A binder for this site on a bacterial RNA methyltransferase had to cover a chemically mixed surface, where nonpolar side chains lay beside acidic groups and the backbone of a helix running out into a loop. Shielding nonpolar atoms from water is favorable, but burying polar ones is costly unless they find new partners. None of the binders described here was made or assayed, and all structures and effects on binding are predictions.

The target sequence was: MVVKSQIKLIKSLHLKKNRQLHGRFIVEGLKGIQEALSNGLIPYMLCTSSSDFEAVHGLDVPVEKITHAELSQMSALKNPNGFLGVFQIPKPPSIDFSDWILALDGLQDPGNLGTIIRLCDWFGLRHILCSENTVDAYNPKVVQATMGSIGRVHLHYVDLAASLATAPLEVVGTFMEGQSISSSKFCAPGILIMGNEGQGISKEIAALVSQKVSIPAHQTATTESLNVASAAGIALYEIRRSTS

The starting design, a 63-residue minibinder, was: MRYFFIATWSDSLLRRAVKLMIRRARRRGYRDPVDFVEFVFKNGDPEDREIFLRAFRRVLREQ

Here is the predicted structure of the unmutated complex.
């Protein structure tokens, strides 16, 4: 049984300030909830409008029955998918610097961040350093776009310039005017930086880069830039291929 | 505010970070790398700053 005050609280988690205040975030869909539970994220409340008793039983935690109307009030989705969970926002673990780390300098689009989190999961990167003005990873749109990876990749919101200056790893930046990544050498794990969708890597962060790389456009290309999540995927693939 | 829980770093990790920070300071035109540490930690945790400064002085003496 879900009461009106609980519906109000869950709806409030669409706003960043309330996610921060309560330390909670929303996951929608059976698969995303299963992934969150299997990765040890702590549920505050699980709700369903579904009559699929086998799916509910398979979660092996208490699930509150709600109406479709109640789910629609709380959901970030235009067409809710029958399951909604509220989880505690985890504290990221310490970084041991044994492998590649991704850094994000002012990334704004929730879809790009969700895709990048999924890419880090795919390529085995455990840690992302985010500038404080980077879009909140626990935004419901980001969480949906990670397709479950949110529970396996650790987000660190930090003073990025200070963090990069103190880091015990070399800093590799993606720039239009860098050496082609396919001809670049990566002798040891480093920190790969991806920039803002419109402005790229800020001047302050660029000054901390020791190696500039690029993904060259074909000579006939007319587009002005490559999507940052696409660029991250290409860069991560090249890094893993060249060091395997 | 802590950046990386620097107090828990091994001596070898801390020395690597200090050597990289010296190179970063030199590329940025700092005559005294300690000034770069002060700049970097101006809004940071004072304990982390002292850990780095002590390691900085040790590394510089070895040169």
């Amino acid at each position: 049984m879900v009461v009106k005050s609980q519906i109000k609280l869950i709806k409030s988690l669409h706003l960043k300030k309330n996610r921060q205040l309560h330390g909670r975030f929303i996951v929608e869909g059976l698969k995303g909830i299963q992934e969150a539970l299997s990765n040890g994220l702590i549920p505050y409340m699980l709700c369903t409008s579904s009559s699929d008793f086998e799916a509910v039983h398979g979660l092996d935690v208490p699930v509150e029955k709600i109406t479709h109307a109640e789910l629609s009030q709380m959901s970030a989705l235009k067409n809710p998918n029958g399951f909604l969970g509220v989880f505690q926002i985890p504290k990221p673990p310490s970084i041991d610097f044994s492998d590649w780390i991704l850094a994000l300098d002012g990334l704004q689009d929730p879809g790009n961040l969700g895709t990048i989190i999924r890419l880090c999961d795919w390529f085995g990167l455990r840690h992302i350093l985010c500038s404080e003005n980077t879009v909140d990873a626990y935004n419901p749109k980001v969480v949906q776009a990670t397709m479950g990876s949110i529970g396996r990749v650790h987000l660190h919101y930090v003073d990025l310039a200070a963090s990069l200056a103190t880091a015990p790893l070399e800093v590799v930046g993606t720039f239009m005017e860098g050496q082609s990544i396919s001809s670049s050498k990566f002798c040891a794990p480093g920190i790969l930086i991806m920039g803002n969708e419109g402005q790229g890597i800020s001047k302050e962060i660029a000054a901390l880069v020791s190696q500039k790389v690029s993904i060259p456009a074909h000579q006939t290309a007319t587009t002005e830039s490559l999507n940052v999540a696409s660029a991250a995927g290409i860069a991560l693939y090249e890094i893993r291929r060249s060091t395997s | 505010m802590r950046y990386f829980f620097i107090a828990t770093w091994s001596d070898s990790l801390l020395r690597r970070a200090v050597k990289l920070m010296i190179r970063r300071a030199r590329r940025r035109g700092y005559r005294d790398p300690v000034d770069f540490v002060e700049f970097v930690f101006k809004n940071g945790d004072p304990e982390d700053r002292e850990i780095f400064l002590r390691a900085f002085r040790r590394v510089l003496r070895e040169q």

The first trial combined F4->I, L20->M and R23->K, and the result was expected to be a much weaker binder than the start, which remained the working design. In the binder's N-terminal loop, F4 had rested against target I95, F97, L129, S163 and A167, whereas isoleucine reached only I95. On the first helix, M20 added contact with target E170, and K23 formed a salt bridge to it. Lost nonpolar packing was a plausible cause, although no replacement was isolated.

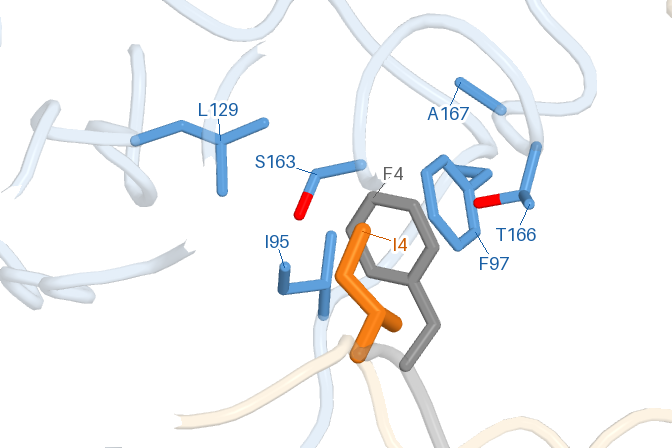
F4->I is shown near target I95, F97 and L129, with the old side chain gray, the new one orange and target residues blue. The close-ups each come from a single predicted structure, whose polar contacts are dashed; only those that persist from model to model count as bonds in the text.

Y3->T, R24->V and F36->Y, in the second trial, were also expected to give a much weaker binder. R24, on the first helix, had hydrogen-bonded to the backbone of target L164, A165, A167 and L169, which valine's short hydrocarbon side chain could not do. Binder position 3 moved from target D159 and A162 to I95 and V158, while Y36 preserved contact with A165. The missing hydrogen bonds seemed the likeliest contributor.

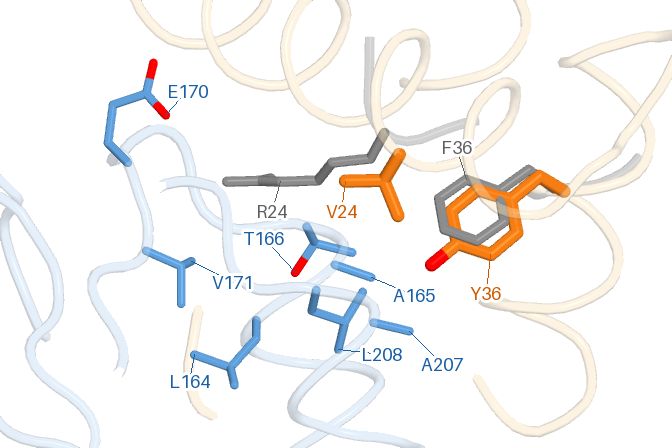
R24->V and F36->Y are shown with target L164, A165, A207 and L208.

In the third trial, R27->K was expected to make a stronger binder. The arginine, on the first helix, had only grazed target S210, but lysine donated a hydrogen bond to the backbone of V209, perhaps because its compact amino group fitted there better. Binder F4 also gained contact with target T166. This variant became the working design.

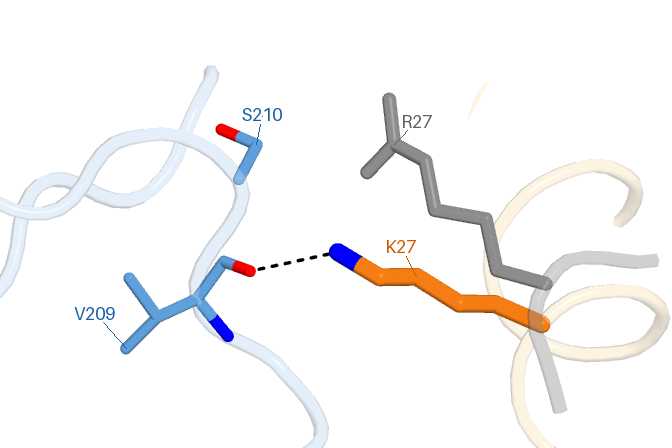
R27->K is shown beside target V209 and S210.

The fourth trial, V40->N, produced what was expected to be a weaker binder, and it was set aside. Valine on the second helix had touched target A162 and A165, while asparagine kept only A162. That lost contact may have accounted for the cost.

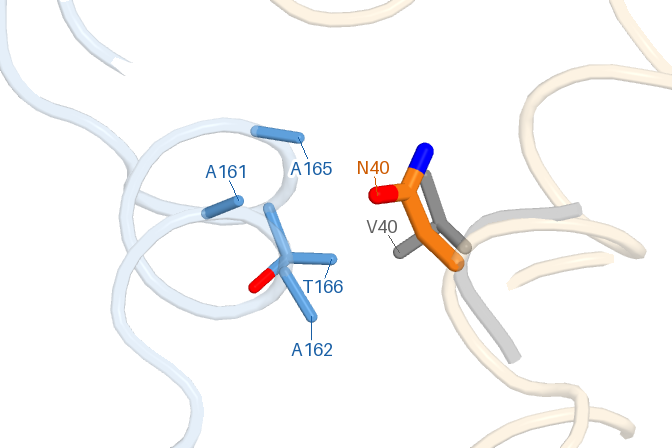
V40->N is shown with target A161, A162, A165 and T166.

With Y3->A, the fifth trial was expected to leave binding about the same, and the working design kept its tyrosine. Alanine touched target H156 in place of A162, and binder F4 lost target T166. The aromatic ring appeared dispensable in this background.

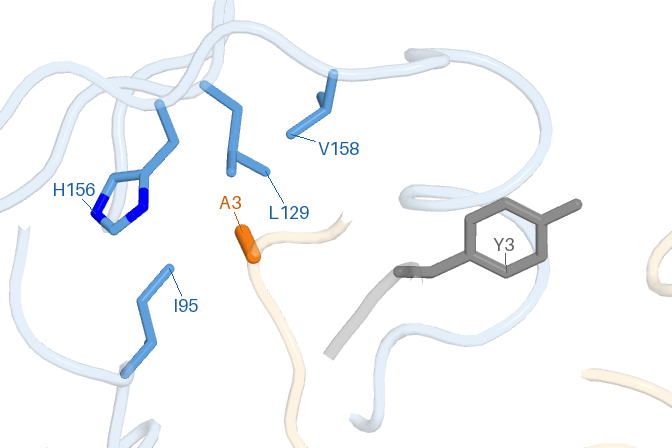
Y3->A is shown near target H156 and V158, with the old binder laid onto the new pose.

The sixth trial joined F5->R, R23->N and V40->N in a variant expected to be a stronger binder, and all were carried forward. Binder position 5 gave up contact with target S94, and position 23 lost the salt bridge it had by then formed with E170. N40 this time touched both A162 and A165. Elsewhere, binder R2 gained a salt bridge to target E132 and a backbone-to-backbone hydrogen bond with D159. A resettled loop may have outweighed the losses, but no single replacement could be credited, especially as V40->N alone had been unfavorable.

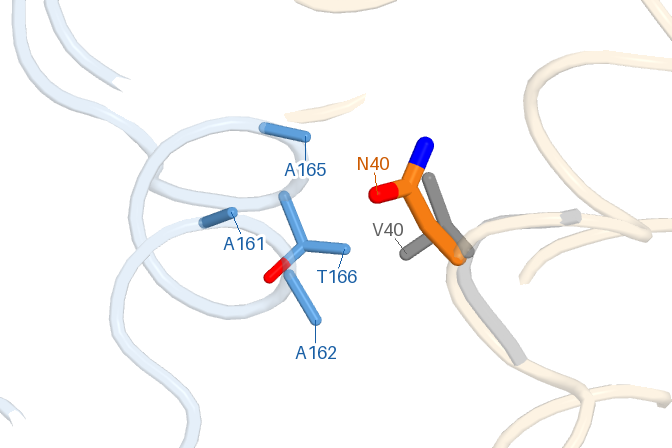
V40->N is shown in this combination beside target A162 and A165.

The seventh trial's R2->H, Y3->P and L13->Q were expected to yield a much weaker binder. Binder position 2 exchanged target E132 and D159 for a hydrogen bond to T166, and proline lacked the hydrogen bond that Y3 now made to target D159. On the first helix, glutamine bonded to the backbone of target D96 but abandoned leucine's nonpolar contacts with F97 and P168. Any of these changes could have contributed.

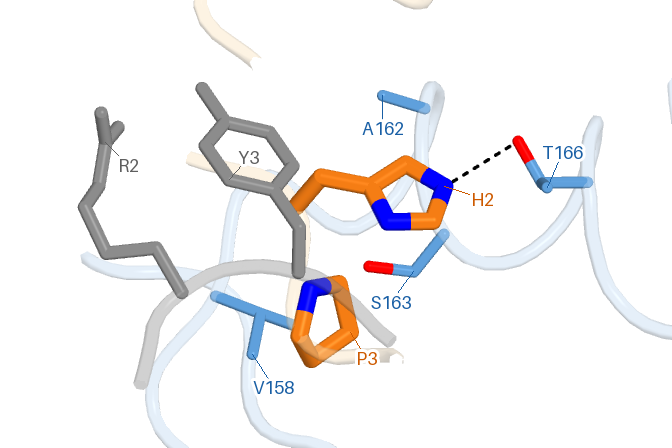
R2->H and Y3->P are shown near target V158, S163 and T166, with the old binder laid onto the new pose.

R2->H alone, in the eighth trial, was expected to give a comparable binder and was not adopted. Histidine lost the salt bridge to target E132 but retained the backbone hydrogen bond with D159, suggesting that the charge pair mattered little here.

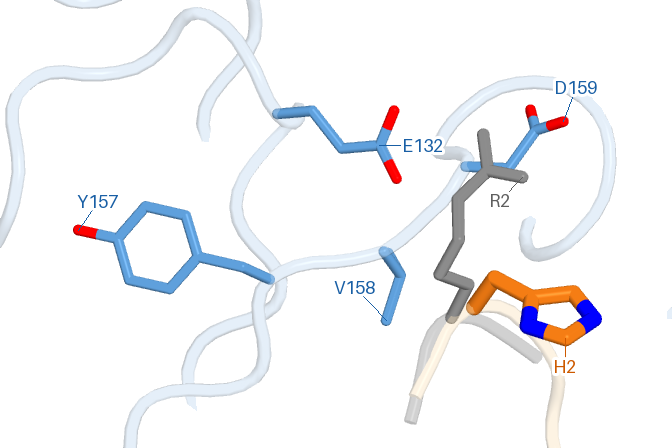
R2->H is shown with target E132, Y157, V158 and D159.

The ninth trial isolated Y3->P, which was expected to make a much weaker binder. Proline left target D159 and A162 for a patch including I95, L129 and V158, and binder R2 lost its links to both E132 and D159. Since alanine had been tolerated earlier, proline's constrained backbone was a likelier cause than the missing aromatic ring.

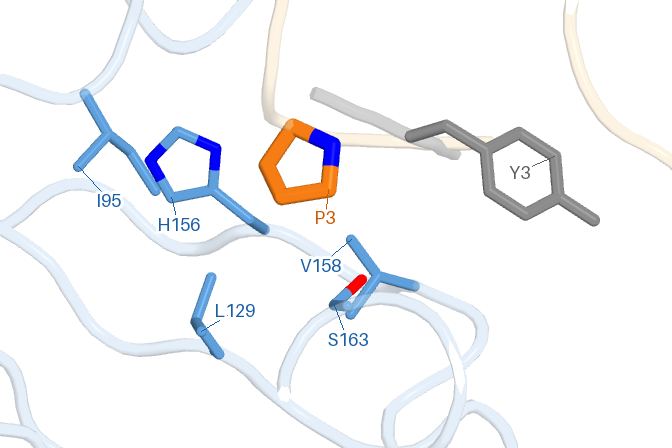
Y3->P is shown near target I95, L129 and V158, with the old binder laid onto the new pose.

In the tenth trial, M1->L was expected to produce a stronger binder, and it entered the working design. Both methionine and leucine merely brushed target Y157 and V158 from the binder's N terminus, so the contacts did not explain the gain.

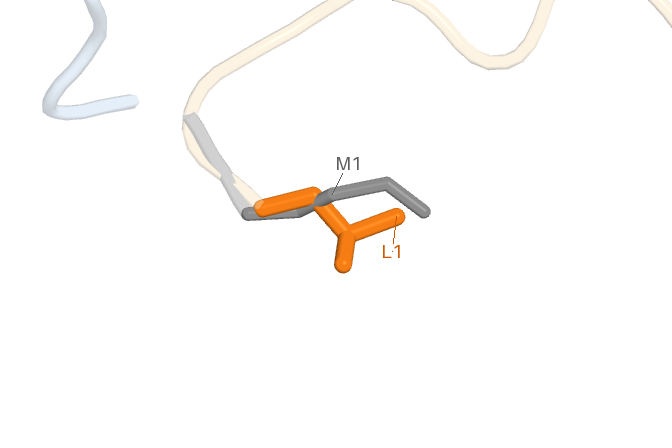
M1->L is shown with no target residue close enough to be drawn.

The eleventh trial repeated R2->H on this new working design, where it was expected to give a weaker binder. Histidine now lost the backbone hydrogen bond with target D159 as well as the salt bridge to E132. The contrast with the eighth trial suggested that the backbone pairing was the more important interaction.

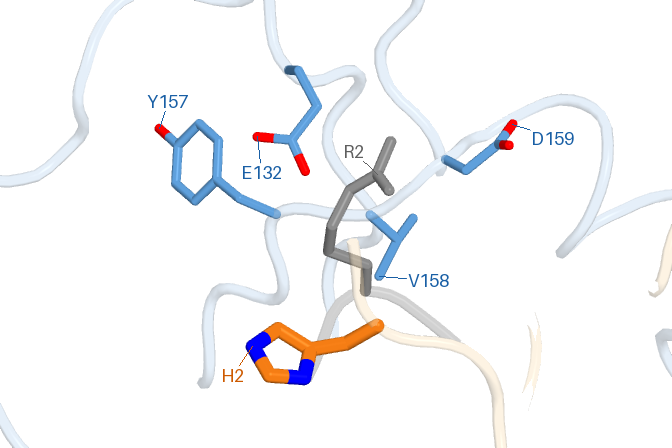
R2->H is shown beside target E132, Y157, V158 and D159.

F4->I, T8->E and R28->V made up the twelfth trial, whose variant was expected to be a much weaker binder. Isoleucine kept most of phenylalanine's partners but lost target A167. In the same loop, E8 gained a hydrogen bond to target S94, while V28 on the first helix maintained contact with target A207. These modest changes did not readily explain so large a decline.

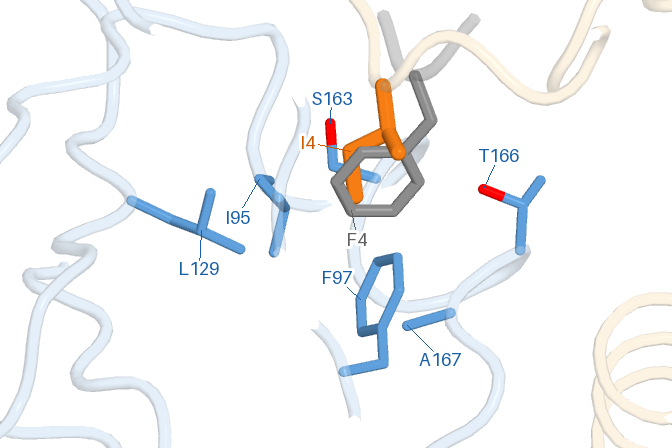
F4->I is shown among target I95, F97, L129, S163 and A167.

The thirteenth trial brought together R2->H, F4->I and M21->A, and a weaker binder was expected. Histidine held the backbone bond with target D159 without the salt bridge, and isoleucine again missed A167. On the first helix, M21 had covered target A165 and T166, whereas alanine scarcely reached A165. The smaller side chains probably filled the interface less well, though their effects could not be separated.

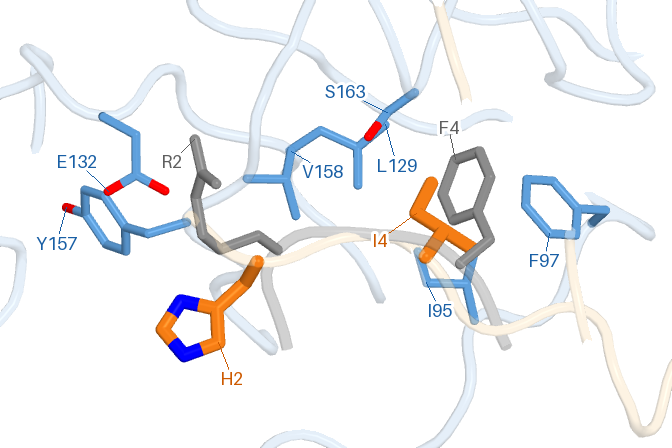
F4->I and R2->H are shown with target I95, F97, L129, E132 and V158.

I6->Y, in the fourteenth trial, was expected to result in a weaker binder. This loop position had lacked a lasting partner, and tyrosine both lay against target T166 and hydrogen-bonded to it. However, binder M21 lost target A165, and binder N40 lost A162 and A165, suggesting that the bulky ring displaced existing packing.

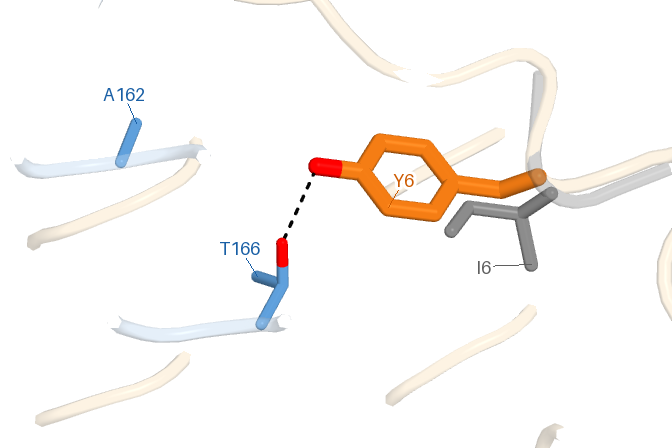
I6->Y is shown beside target A162 and T166.

In the fifteenth trial, R24->Y was expected to give a much weaker binder. The variant could not be placed reliably on the target, so its contacts were uncertain. Tyrosine presumably could not reproduce the hydrogen bonds between arginine's guanidinium group and the target backbone.

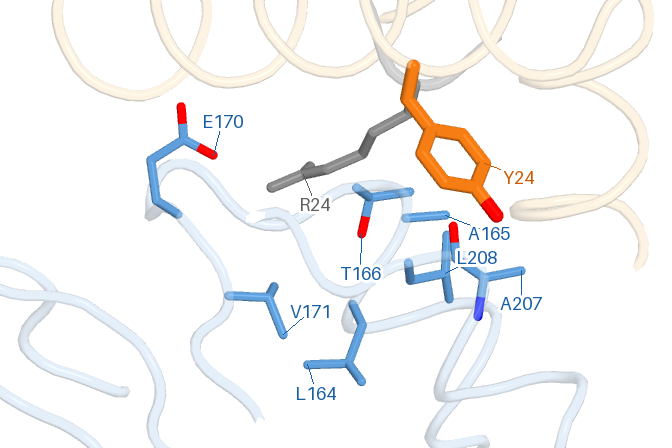
R24->Y is shown near target L164, A165 and L208, with the variant laid onto the earlier design's pose.

The best design overall came from the tenth trial. It carried M1->L, F5->R, R23->N, R27->K and V40->N, had a confidently modelled interface, and was expected to be a much stronger binder than the start.

Its sequence was: LRYFRIATWSDSLLRRAVKLMINRARKRGYRDPVDFVEFNFKNGDPEDREIFLRAFRRVLREQ

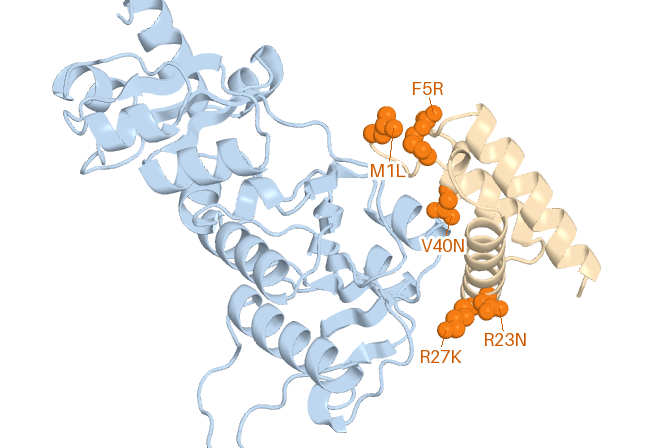
The final complex is shown with the target pale blue, the binder pale orange and side chains that differ from the start as orange spheres.

Taken together, the predictions favored arginine at binder position 24, donating hydrogen bonds where the target helix ended, and phenylalanine at position 4 against target I95, F97, L129 and A167, although F4 was never replaced alone. They also favored an N-terminal loop whose position 2 paired with the backbone of target D159, which arginine did more dependably than histidine. Around these anchors, the best design kept nonpolar W9, L13, A17 and L20 over target P168, and M21, F36 and F41 over target A165 and T166. Lysine was preferred at position 27, as was leucine at position 1 for reasons that remained unclear. The predictions argued against proline at position 3, tyrosine at positions 6 and 24, and new polar contacts gained at the expense of established packing.